Designing a minibinder against a bacterial universal stress protein

How can a small protein fit a surface that mixes charged and oily groups? This site on a bacterial universal stress protein presents arginines, acids, aromatic rings and exposed loop backbone, and any polar group that a binder buries needs a partner to replace its water. Every structure here is computed, and every gain, loss or tie is likewise an estimate rather than a measurement.

Target sequence: MYRHILVPTDGTSLSASAVKEAVSLAKTVGAMVTVLTVVHRLPTLGLGPSYPYADEFSRRAHADAERRLTEAEQEAKRGGVPCEVVKVEDRQPYEAIIETAGARGCDLIVMASHGRRGLSALVIGSETMKVLTHSKVPVLIYR

Starting binder, 75 residues: MSKEEVIEEALDYADEYAEILKGKIISTRYEKKGKTHIVYIEVQVGKRIFEFAYIADEDDDDPEFALVKGYELNN

Here is the predicted structure of the unmutated complex.
């Protein structure tokens, strides 16, 4: 039976629903949850590292990430489920997910099938497909 | 990899940055050069336009997404 569930969130309604589902499952089986979000830098090409909006972007991105994690913690608290939160900077989402699952000893990943937009021809988004390809633990896809 | 799939993936990337910037995606433009797909996306924040490029190579699982240009709209 699962003991430690990893659930990534990207701030979409689908990923928030995946967090709720992961918390519900954790409550049922007596597991804990780690909620992960990735914070991106403002990536630039040909503009240089001192592009004027980079610092403002970073501050906003971190504030948004903290809001996501706080909401997830409150969801877990309402469910009576032990919860940890992880913020990973400047990493591809699938890498962050796989590395965090290993580092935290997670035995299940629960994640949304896609990001902010569904692909019309595909059920599974590209980051989710990469997690499925590289995961060493079961993955439950919420759609 | 279809044009539609690449555009949808590019817009998925762009949506997060637009939300953080509190802007709106106002245009997309697609190009293909050999196995490389490029989607240019403009995000408007007030009078300022941020143009991003999403670059996906059919032989590489890791696309590049980056701001390539910024400018201000004239009256």
């Amino acid at each position: 039976m699962y003991r430690h569930i990893l659930v990534p969130t990207d701030g979409t309604s689908l990923s928030a629903s995946a967090v709720k589902e992961a918390v519900s499952l954790a409550k049922t089986v007596g597991a804990m949850v780690t909620v992960l979000t990735v914070v991106h830098r403002l990536p630039t090409l040909g503009l240089g590292p001192s592009y004027p909006y980079a610092d403002e972007f970073s501050r906003r991105a971190h504030a948004d990430a903290e809001r996501r994690l706080t909401e997830a913690e409150q969801e877990a608290k309402r469910g009576g489920v032990p919860c940890e939160v992880v913020k990973v900077e400047d990493r591809q989402p699938y890498e962050a997910i796989i590395e965090t699952a290993g580092a935290r000893g997670c035995d299940l990943i629960v994640m949304a099938s896609h990001g902010r937009r569904g692909l019309s021809a595909l059920v599974i988004g590209s980051e989710t497909m990469k997690v499925l390809t590289h995961s060493k633990v079961p993955v439950l896809i919420y759609r | 990899m279809s044009k539609e799939e690449v555009i949808e993936e590019a817009l998925d990337y762009a949506d997060e940055y637009a939300e953080i910037l509190k802007g709106k995606i106002i245009s997309t433009r697609y190009e293909k050069k050999g196995k490389t797909h490029i989607v240019y996306i403009e995000v408007q924040v007030g009078k300022r336009i941020f143009e991003f490029a999403y670059i996906a190579d059919e032989d590489d699982d890791d696309p590049e997404f980056a701001l390539v240009k910024g400018y201000e709209l004239n009256n």

Mutated residues always belong to the binder, and the residues they contact belong to the target. Each round begins from the best design so far, and its mutations carry forward only if it ranks better.

1. Problem: Binder Arg48, on strand 3, hydrogen-bonds to target Tyr53 and rests against it. What does R48I do? Solution: The design ranks about the same. Isoleucine still touches Tyr53, suggesting that the hydrogen bond adds little here.

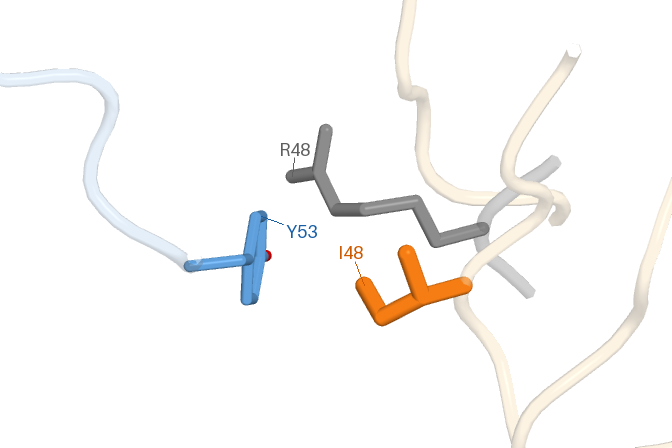
R48I beside target Tyr53, with the old side chain gray, the new one orange and target residues blue. Each close-up shows one of several predicted models, with close polar atoms joined by dashes; the text counts only contacts that most of the models share.

2. Problem: On binder helix 1, Glu16 forms salt bridges with target Arg68 and Arg116, while Tyr17 contacts His40, Leu42, Pro43 and Phe57. How does E16I/Y17W fare? Solution: Predicted affinity is essentially unchanged. Ile16 meets His40 and Arg116, and Trp17 trades Pro43 for Arg41 and Ala61. New packing may offset the lost salt bridges.

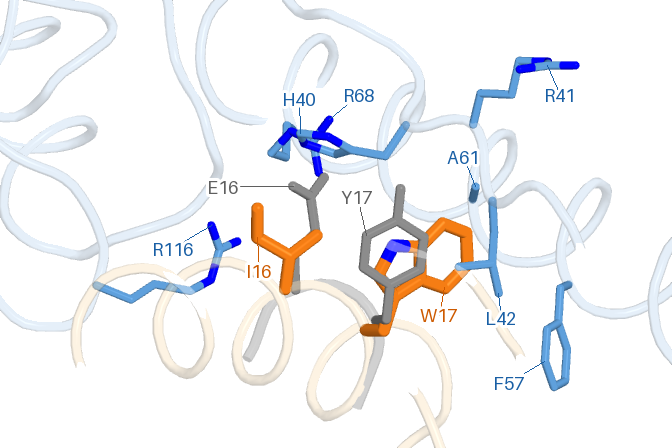
E16I/Y17W among target His40, Leu42, Phe57, Arg68 and Arg116.

3. Problem: On the same helix, Glu9 hydrogen-bonds to target Ser126, and Asp15 touches Arg116 and pairs with Arg117. What follows from E9K/D15E? Solution: The ranking holds steady. Lys9 finds no lasting partner, but Glu15 keeps the Arg117 salt bridge, which apparently accepts either acid.

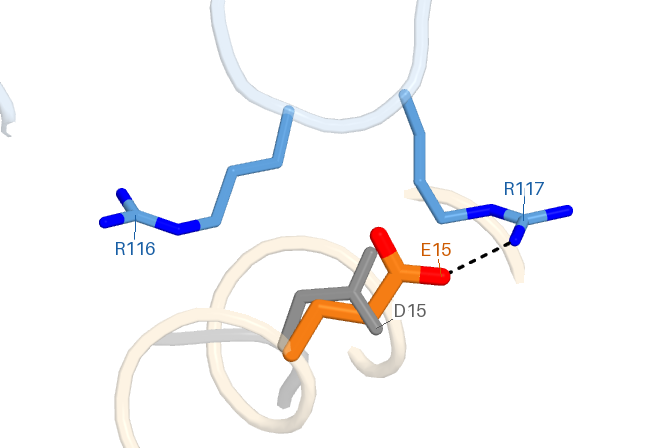
D15E beside target Arg116 and Arg117.

4. Problem: Binder Glu8 lies against target Leu119 and Ser120, Glu16 pairs with two arginines, and Arg48 bonds to Tyr53. What about E8I/E16R/R48M? Solution: It ranks about level. Ile8 retains Leu119 and Met48 retains Tyr53. Arg16 reaches His40, perhaps balancing its repulsion from Arg116.

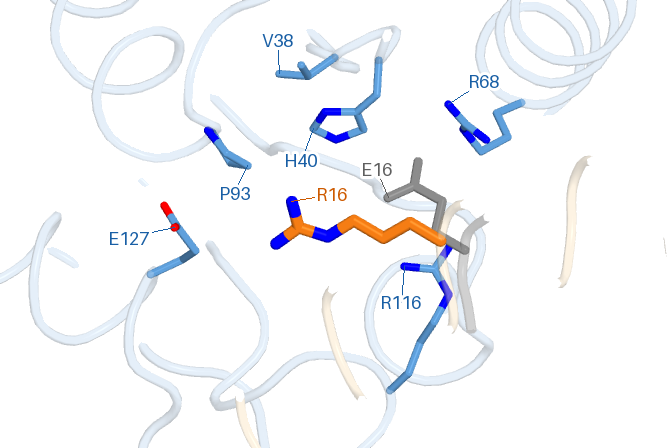
E16R near target His40, Arg68 and Arg116.

5. Problem: Binder Asp12 hydrogen-bonds to the backbone of target Arg116 and Arg117, Asp15 pairs with Arg117, and loop residue Asp61 makes a backbone hydrogen bond with Lys130. How does D12E/D15W/D61R rank? Solution: About the same. Glu12 and Trp15 only graze the arginine loop, and Arg61 has no stable contact. The contacts do not explain why these losses are tolerated.

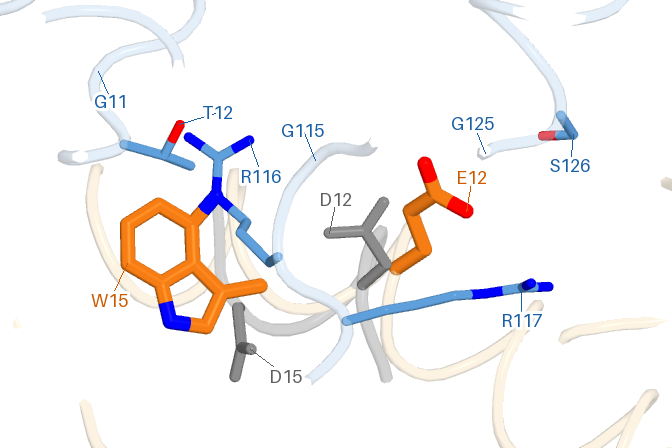
D12E/D15W near target Arg116, Arg117 and Ser126.

6. Problem: Binder Gly70, on strand 4, hardly reaches target Tyr51. What happens with G70W? Solution: Predicted affinity stays level. Tryptophan lies against Tyr51 and Pro52, so added contact alone appears insufficient.

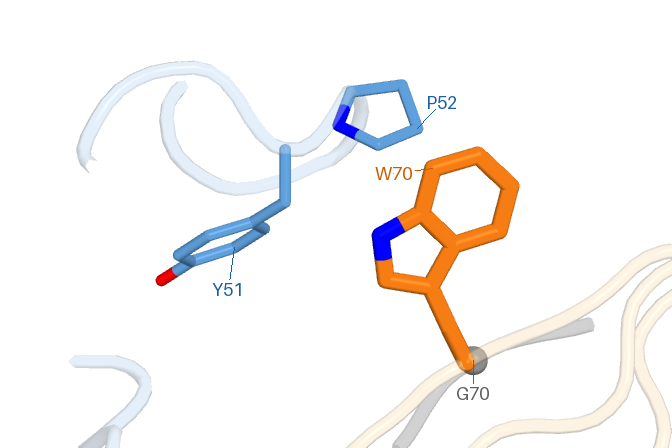
G70W beside target Tyr51 and Pro52.

7. Problem: Binder Leu11 touches target Arg117. Leu67, on strand 4, nestles among Leu42, Thr44, Leu47 and Tyr51 and pairs its backbone with Pro43 and Leu45. What does L11I/L67A do? Solution: It is predicted to impair binding, and the binder cannot be placed reliably. Alanine may leave that largely oily patch unfilled, or β-branched isoleucine may strain helix 1; the two effects are not separated.

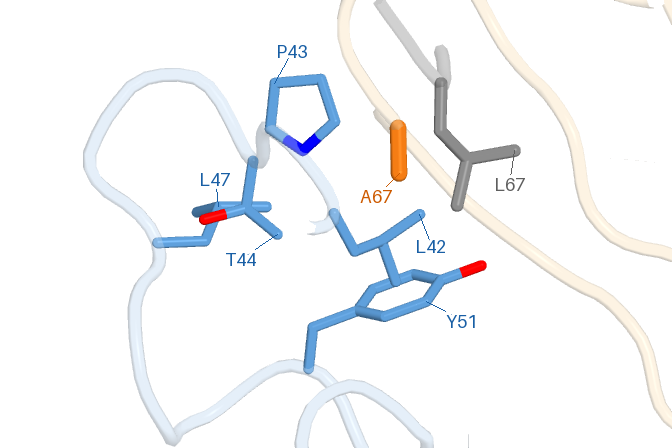
L67A among target Leu42, Pro43, Thr44, Leu47 and Tyr51.

8. Problem: Binder Asp12 bonds to the backbone of target Arg116 and Arg117. What does D12E do alone? Solution: The rank is much the same. The longer acid loses those bonds but leans on Arg117, which may compensate.

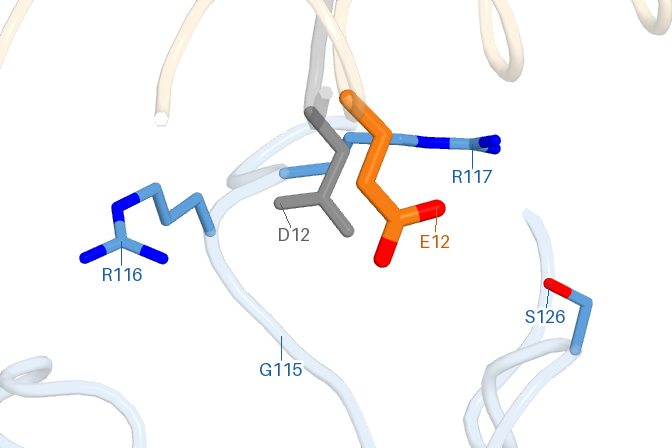
D12E beside target Gly115, Arg116, Arg117 and Ser126.

9. Problem: Binder Tyr13 brushes target Glu127, Lys69 brushes Leu47, and Glu19, on helix 1, forms a salt bridge with Arg116. How does Y13F/E19I/K69F fare? Solution: It ranks worse, with no dependable binding arrangement. An oily residue at position 19 may suit its charged surroundings poorly, though any of the three mutations could be responsible.

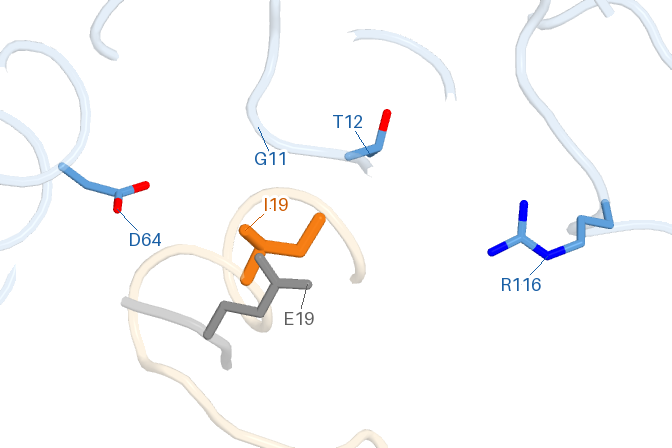
E19I near target Asp64 and Arg116.

10. Problem: Binder Glu8 contacts target Leu119 and Ser120; Ile20 contacts Phe57, Arg60 and Ala61; and Phe50 contacts Tyr51 and Tyr53. What follows from shortening all three with E8D/I20V/F50L? Solution: Predicted binding hardly changes. Asp8 only skims Arg117, but Val20 keeps all three neighbours and Leu50 keeps Tyr53, probably preserving enough packing.

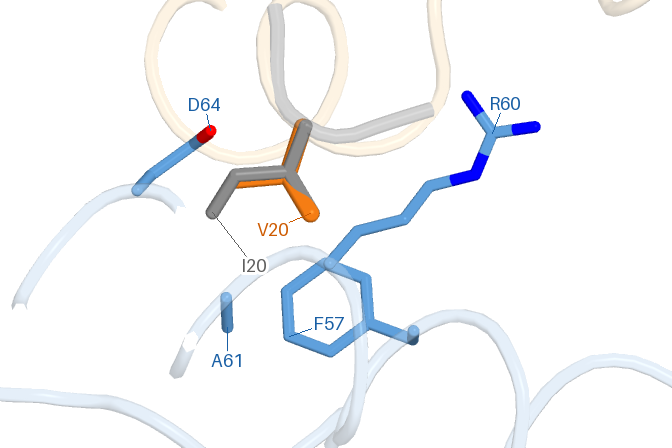
I20V with target Phe57, Arg60, Ala61 and Asp64.

11. Problem: Binder Phe50, on strand 3, sits against target Tyr51 and Tyr53. What does F50N do? Solution: The result is a tie. Asparagine hydrogen-bonds to Tyr51, possibly making up for the lost ring packing.

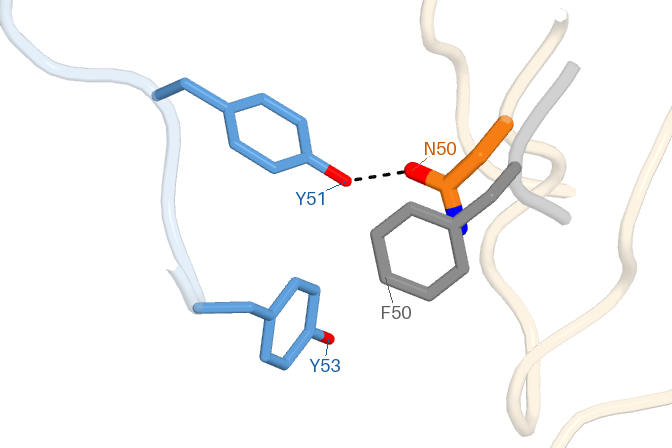
F50N beside target Tyr51 and Tyr53.

12. Problem: Binder Glu16 pairs with target Arg68 and Arg116. How does E16F compare? Solution: It ranks about equally. The ring rests on Arg116, and binder Ile20 gains contact with target Asp64. Packing seems able to stand in for charge here.

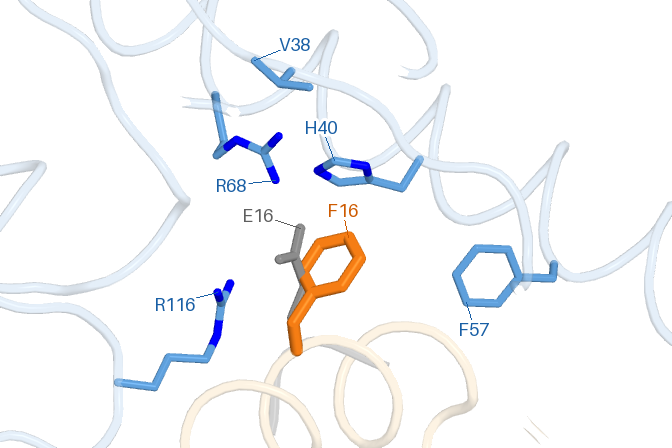
E16F among target His40, Phe57, Arg68 and Arg116.

13. Problem: Binder Glu16 holds those two arginines, Arg48 bonds to target Tyr53, and Phe52, on strand 3, touches Leu42. What about E16D/R48H/F52P? Solution: Predicted affinity is lower. Asp16 keeps only the Arg116 salt bridge, His48 still bonds to Tyr53, and Pro52 loses Leu42. Proline lacks the backbone NH used in strand pairing, making it a plausible but unproven cause.

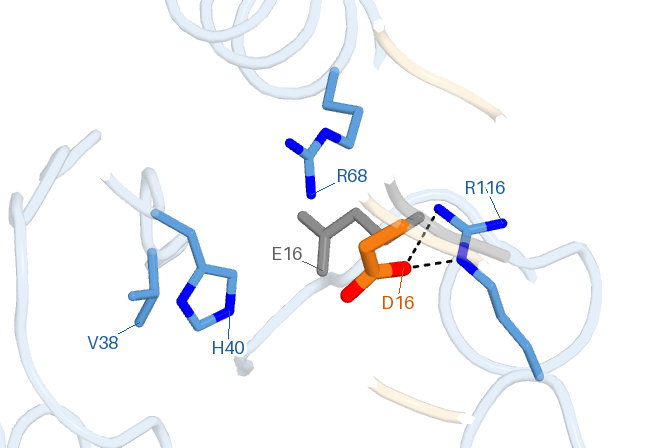
E16D near target His40, Arg68 and Arg116.

14. Problem: Binder Glu9 bonds to target Ser126, while Leu21, on helix 1, touches Phe57 and makes a backbone hydrogen bond with Arg60. How does E9K/L21P rank? Solution: Far worse, and the binder's placement becomes uncertain. Since E9K is tolerated in round 3, suspicion falls on proline, which tends to disrupt helices.

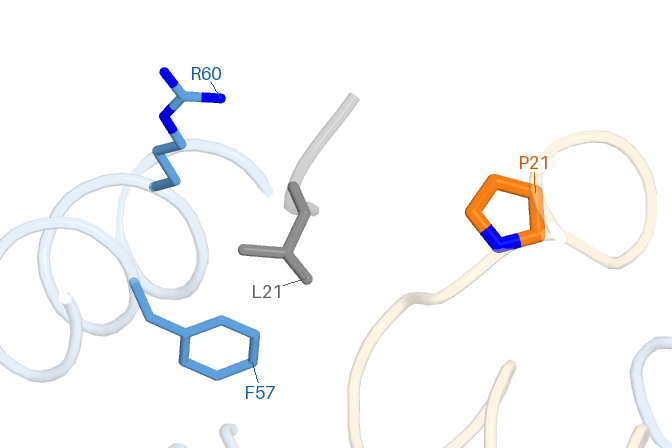
L21P laid onto the earlier design's pose, beside target Phe57 and Arg60.

15. Problem: Binder Glu16 still bridges target Arg68 and Arg116. What does E16Y do? Solution: It is predicted to improve binding and gives the best design so far. Tyr16 fits against His40, Phe57 and Arg116 and hydrogen-bonds to the backbone of His40. Phenylalanine only ties at this position, so the hydroxyl probably makes the difference by anchoring the ring to the target loop.

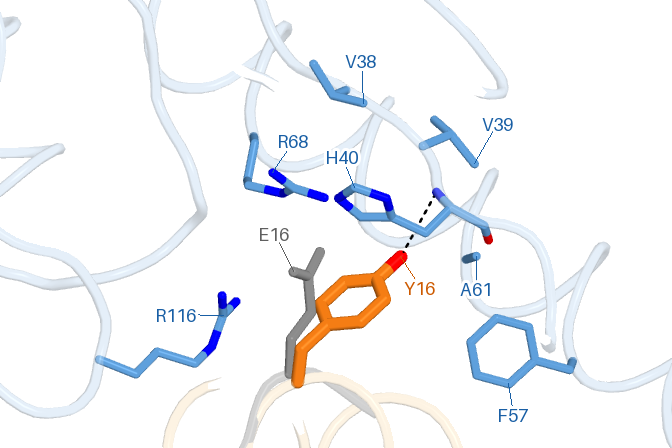
E16Y among target His40, Phe57, Arg68 and Arg116.

16. Problem: With Tyr16 in place, binder Glu19 pairs with target Arg116 but lies near the like charge of Asp64. Leu21 contacts Phe57 and Arg60, and Ala66 contacts Pro43 and Thr44. What follows from E19R/L21F/A66Y? Solution: Predicted affinity is higher, and all three carry forward. Arg19 forms a salt bridge with Asp64 and bonds to the backbone of Asp10, although positive Arg68 is close. Phe21 adds Leu42 to its contacts, while Tyr66 only brushes Pro43. Charge matching and fuller oily packing may both contribute, but neither is tested alone. Elsewhere, binder Arg48 gains a salt bridge with target Glu56.

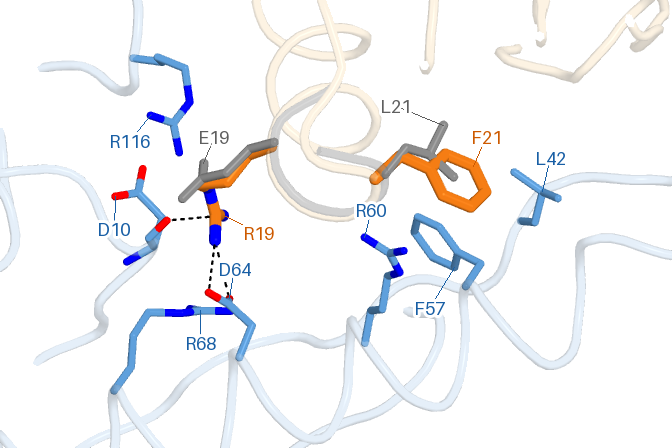
E19R/L21F with target Asp10, Leu42, Phe57, Arg60 and Asp64.

17. Problem: Binder Arg48 now touches target Tyr53, pairs with Glu56 and lies near Arg60. What does R48I do in this setting? Solution: The design ranks far worse. Ile48 keeps Tyr53 but loses Glu56. Farther away, binder Tyr16 lets go of target His40, and binder Asp15 loses its salt bridge with Arg117. A mutation that is neutral in round 1 now seems to unsettle the wider interface.

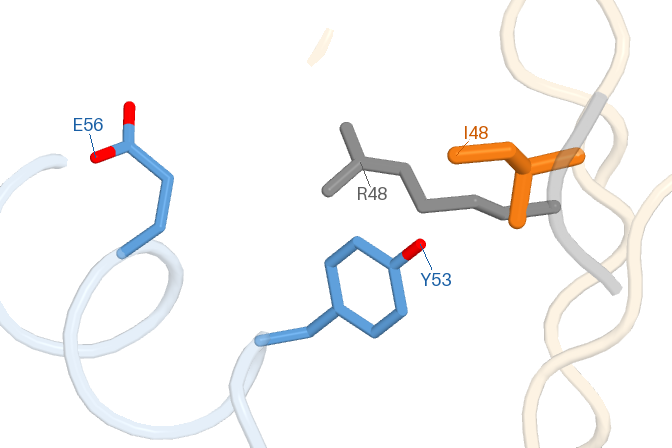
R48I beside target Tyr53 and Glu56.

18. Problem: Binder Arg48 has those same partners, and Gly70 makes a backbone hydrogen bond with target Tyr51. How does R48I/G70L fare? Solution: It ranks better, and both mutations are kept. Ile48 scarcely reaches Tyr53, while Leu70 settles against Pro49, Ser50 and Tyr53. Comparison with round 17 credits G70L, at least alongside Ile48. Leucine may fit this patch in a way that the bulkier tryptophan of round 6, lying on Tyr51 and Pro52, does not, though the designs also differ elsewhere.

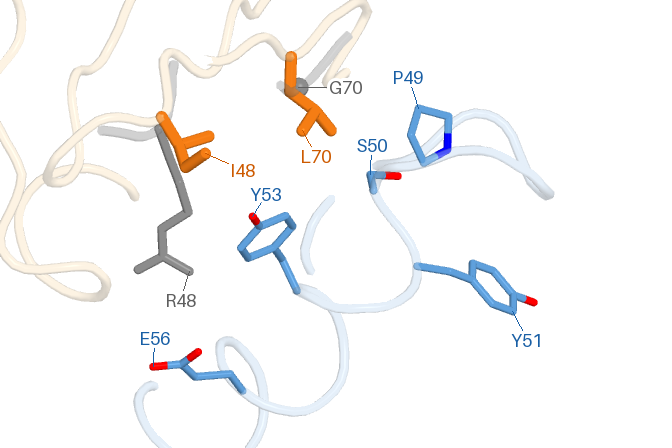
R48I/G70L with target Pro49, Ser50, Tyr51, Tyr53 and Glu56.

19. Problem: Binder Glu8 rests against target Leu119. What happens with E8L? Solution: Predicted affinity is about the same, so Glu8 stays. Leucine leaves Leu119 and merely grazes Arg117. Together with rounds 4 and 10, this suggests a permissive position.

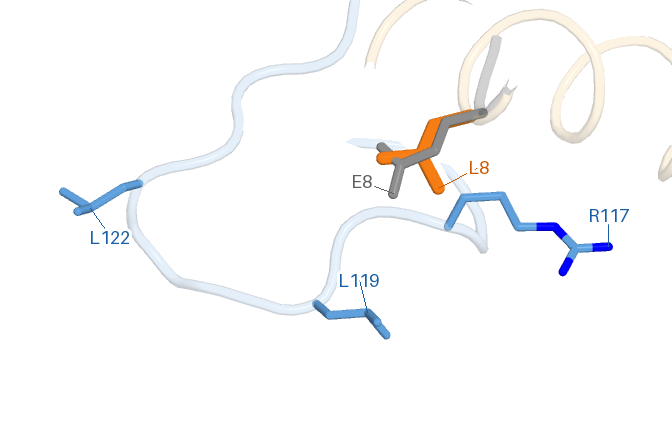
E8L near target Arg117, Leu119 and Leu122.

The overall best design comes from round 18, carries E16Y/E19R/L21F/R48I/A66Y/G70L, and ranks far better than the start, with a confidently predicted interface.

Final sequence: MSKEEVIEEALDYADYYARIFKGKIISTRYEKKGKTHIVYIEVQVGKIIFEFAYIADEDDDDPEFYLVKLYELNN

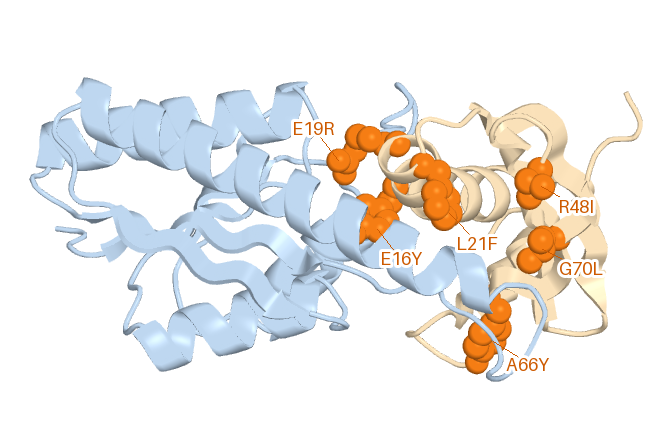
The final complex, with the target pale blue, the binder pale orange and side chains that differ from the start as orange spheres.

The predictions favor a binder whose helix covers target His40, Leu42 and Phe57 with aromatic and oily side chains. At binder position 16 they prefer tyrosine, whose ring packs while its hydroxyl can reach the target backbone. It is accompanied by aromatics at 17 and 21 and a branched aliphatic residue at 20. Charges follow their neighbours: an acid at 15 faces target Arg117, and arginine at 19 faces target Asp64, although Arg19 and Phe21 are supported only as part of a group.

On the binder's strands, the favored design keeps Phe52 and Leu67 against target Leu42 and sets Leu70 against target Pro49, Ser50 and Tyr53. Binder positions 8, 12 and 50 appear tolerant. The predictions argue against swapping Arg48 for isoleucine once it pairs with target Glu56, unless Leu70 comes too. More tentatively, since the evidence comes from combined mutations, they also disfavor proline within the contacting helix or strand, a small residue at 67 and an oily one at 19.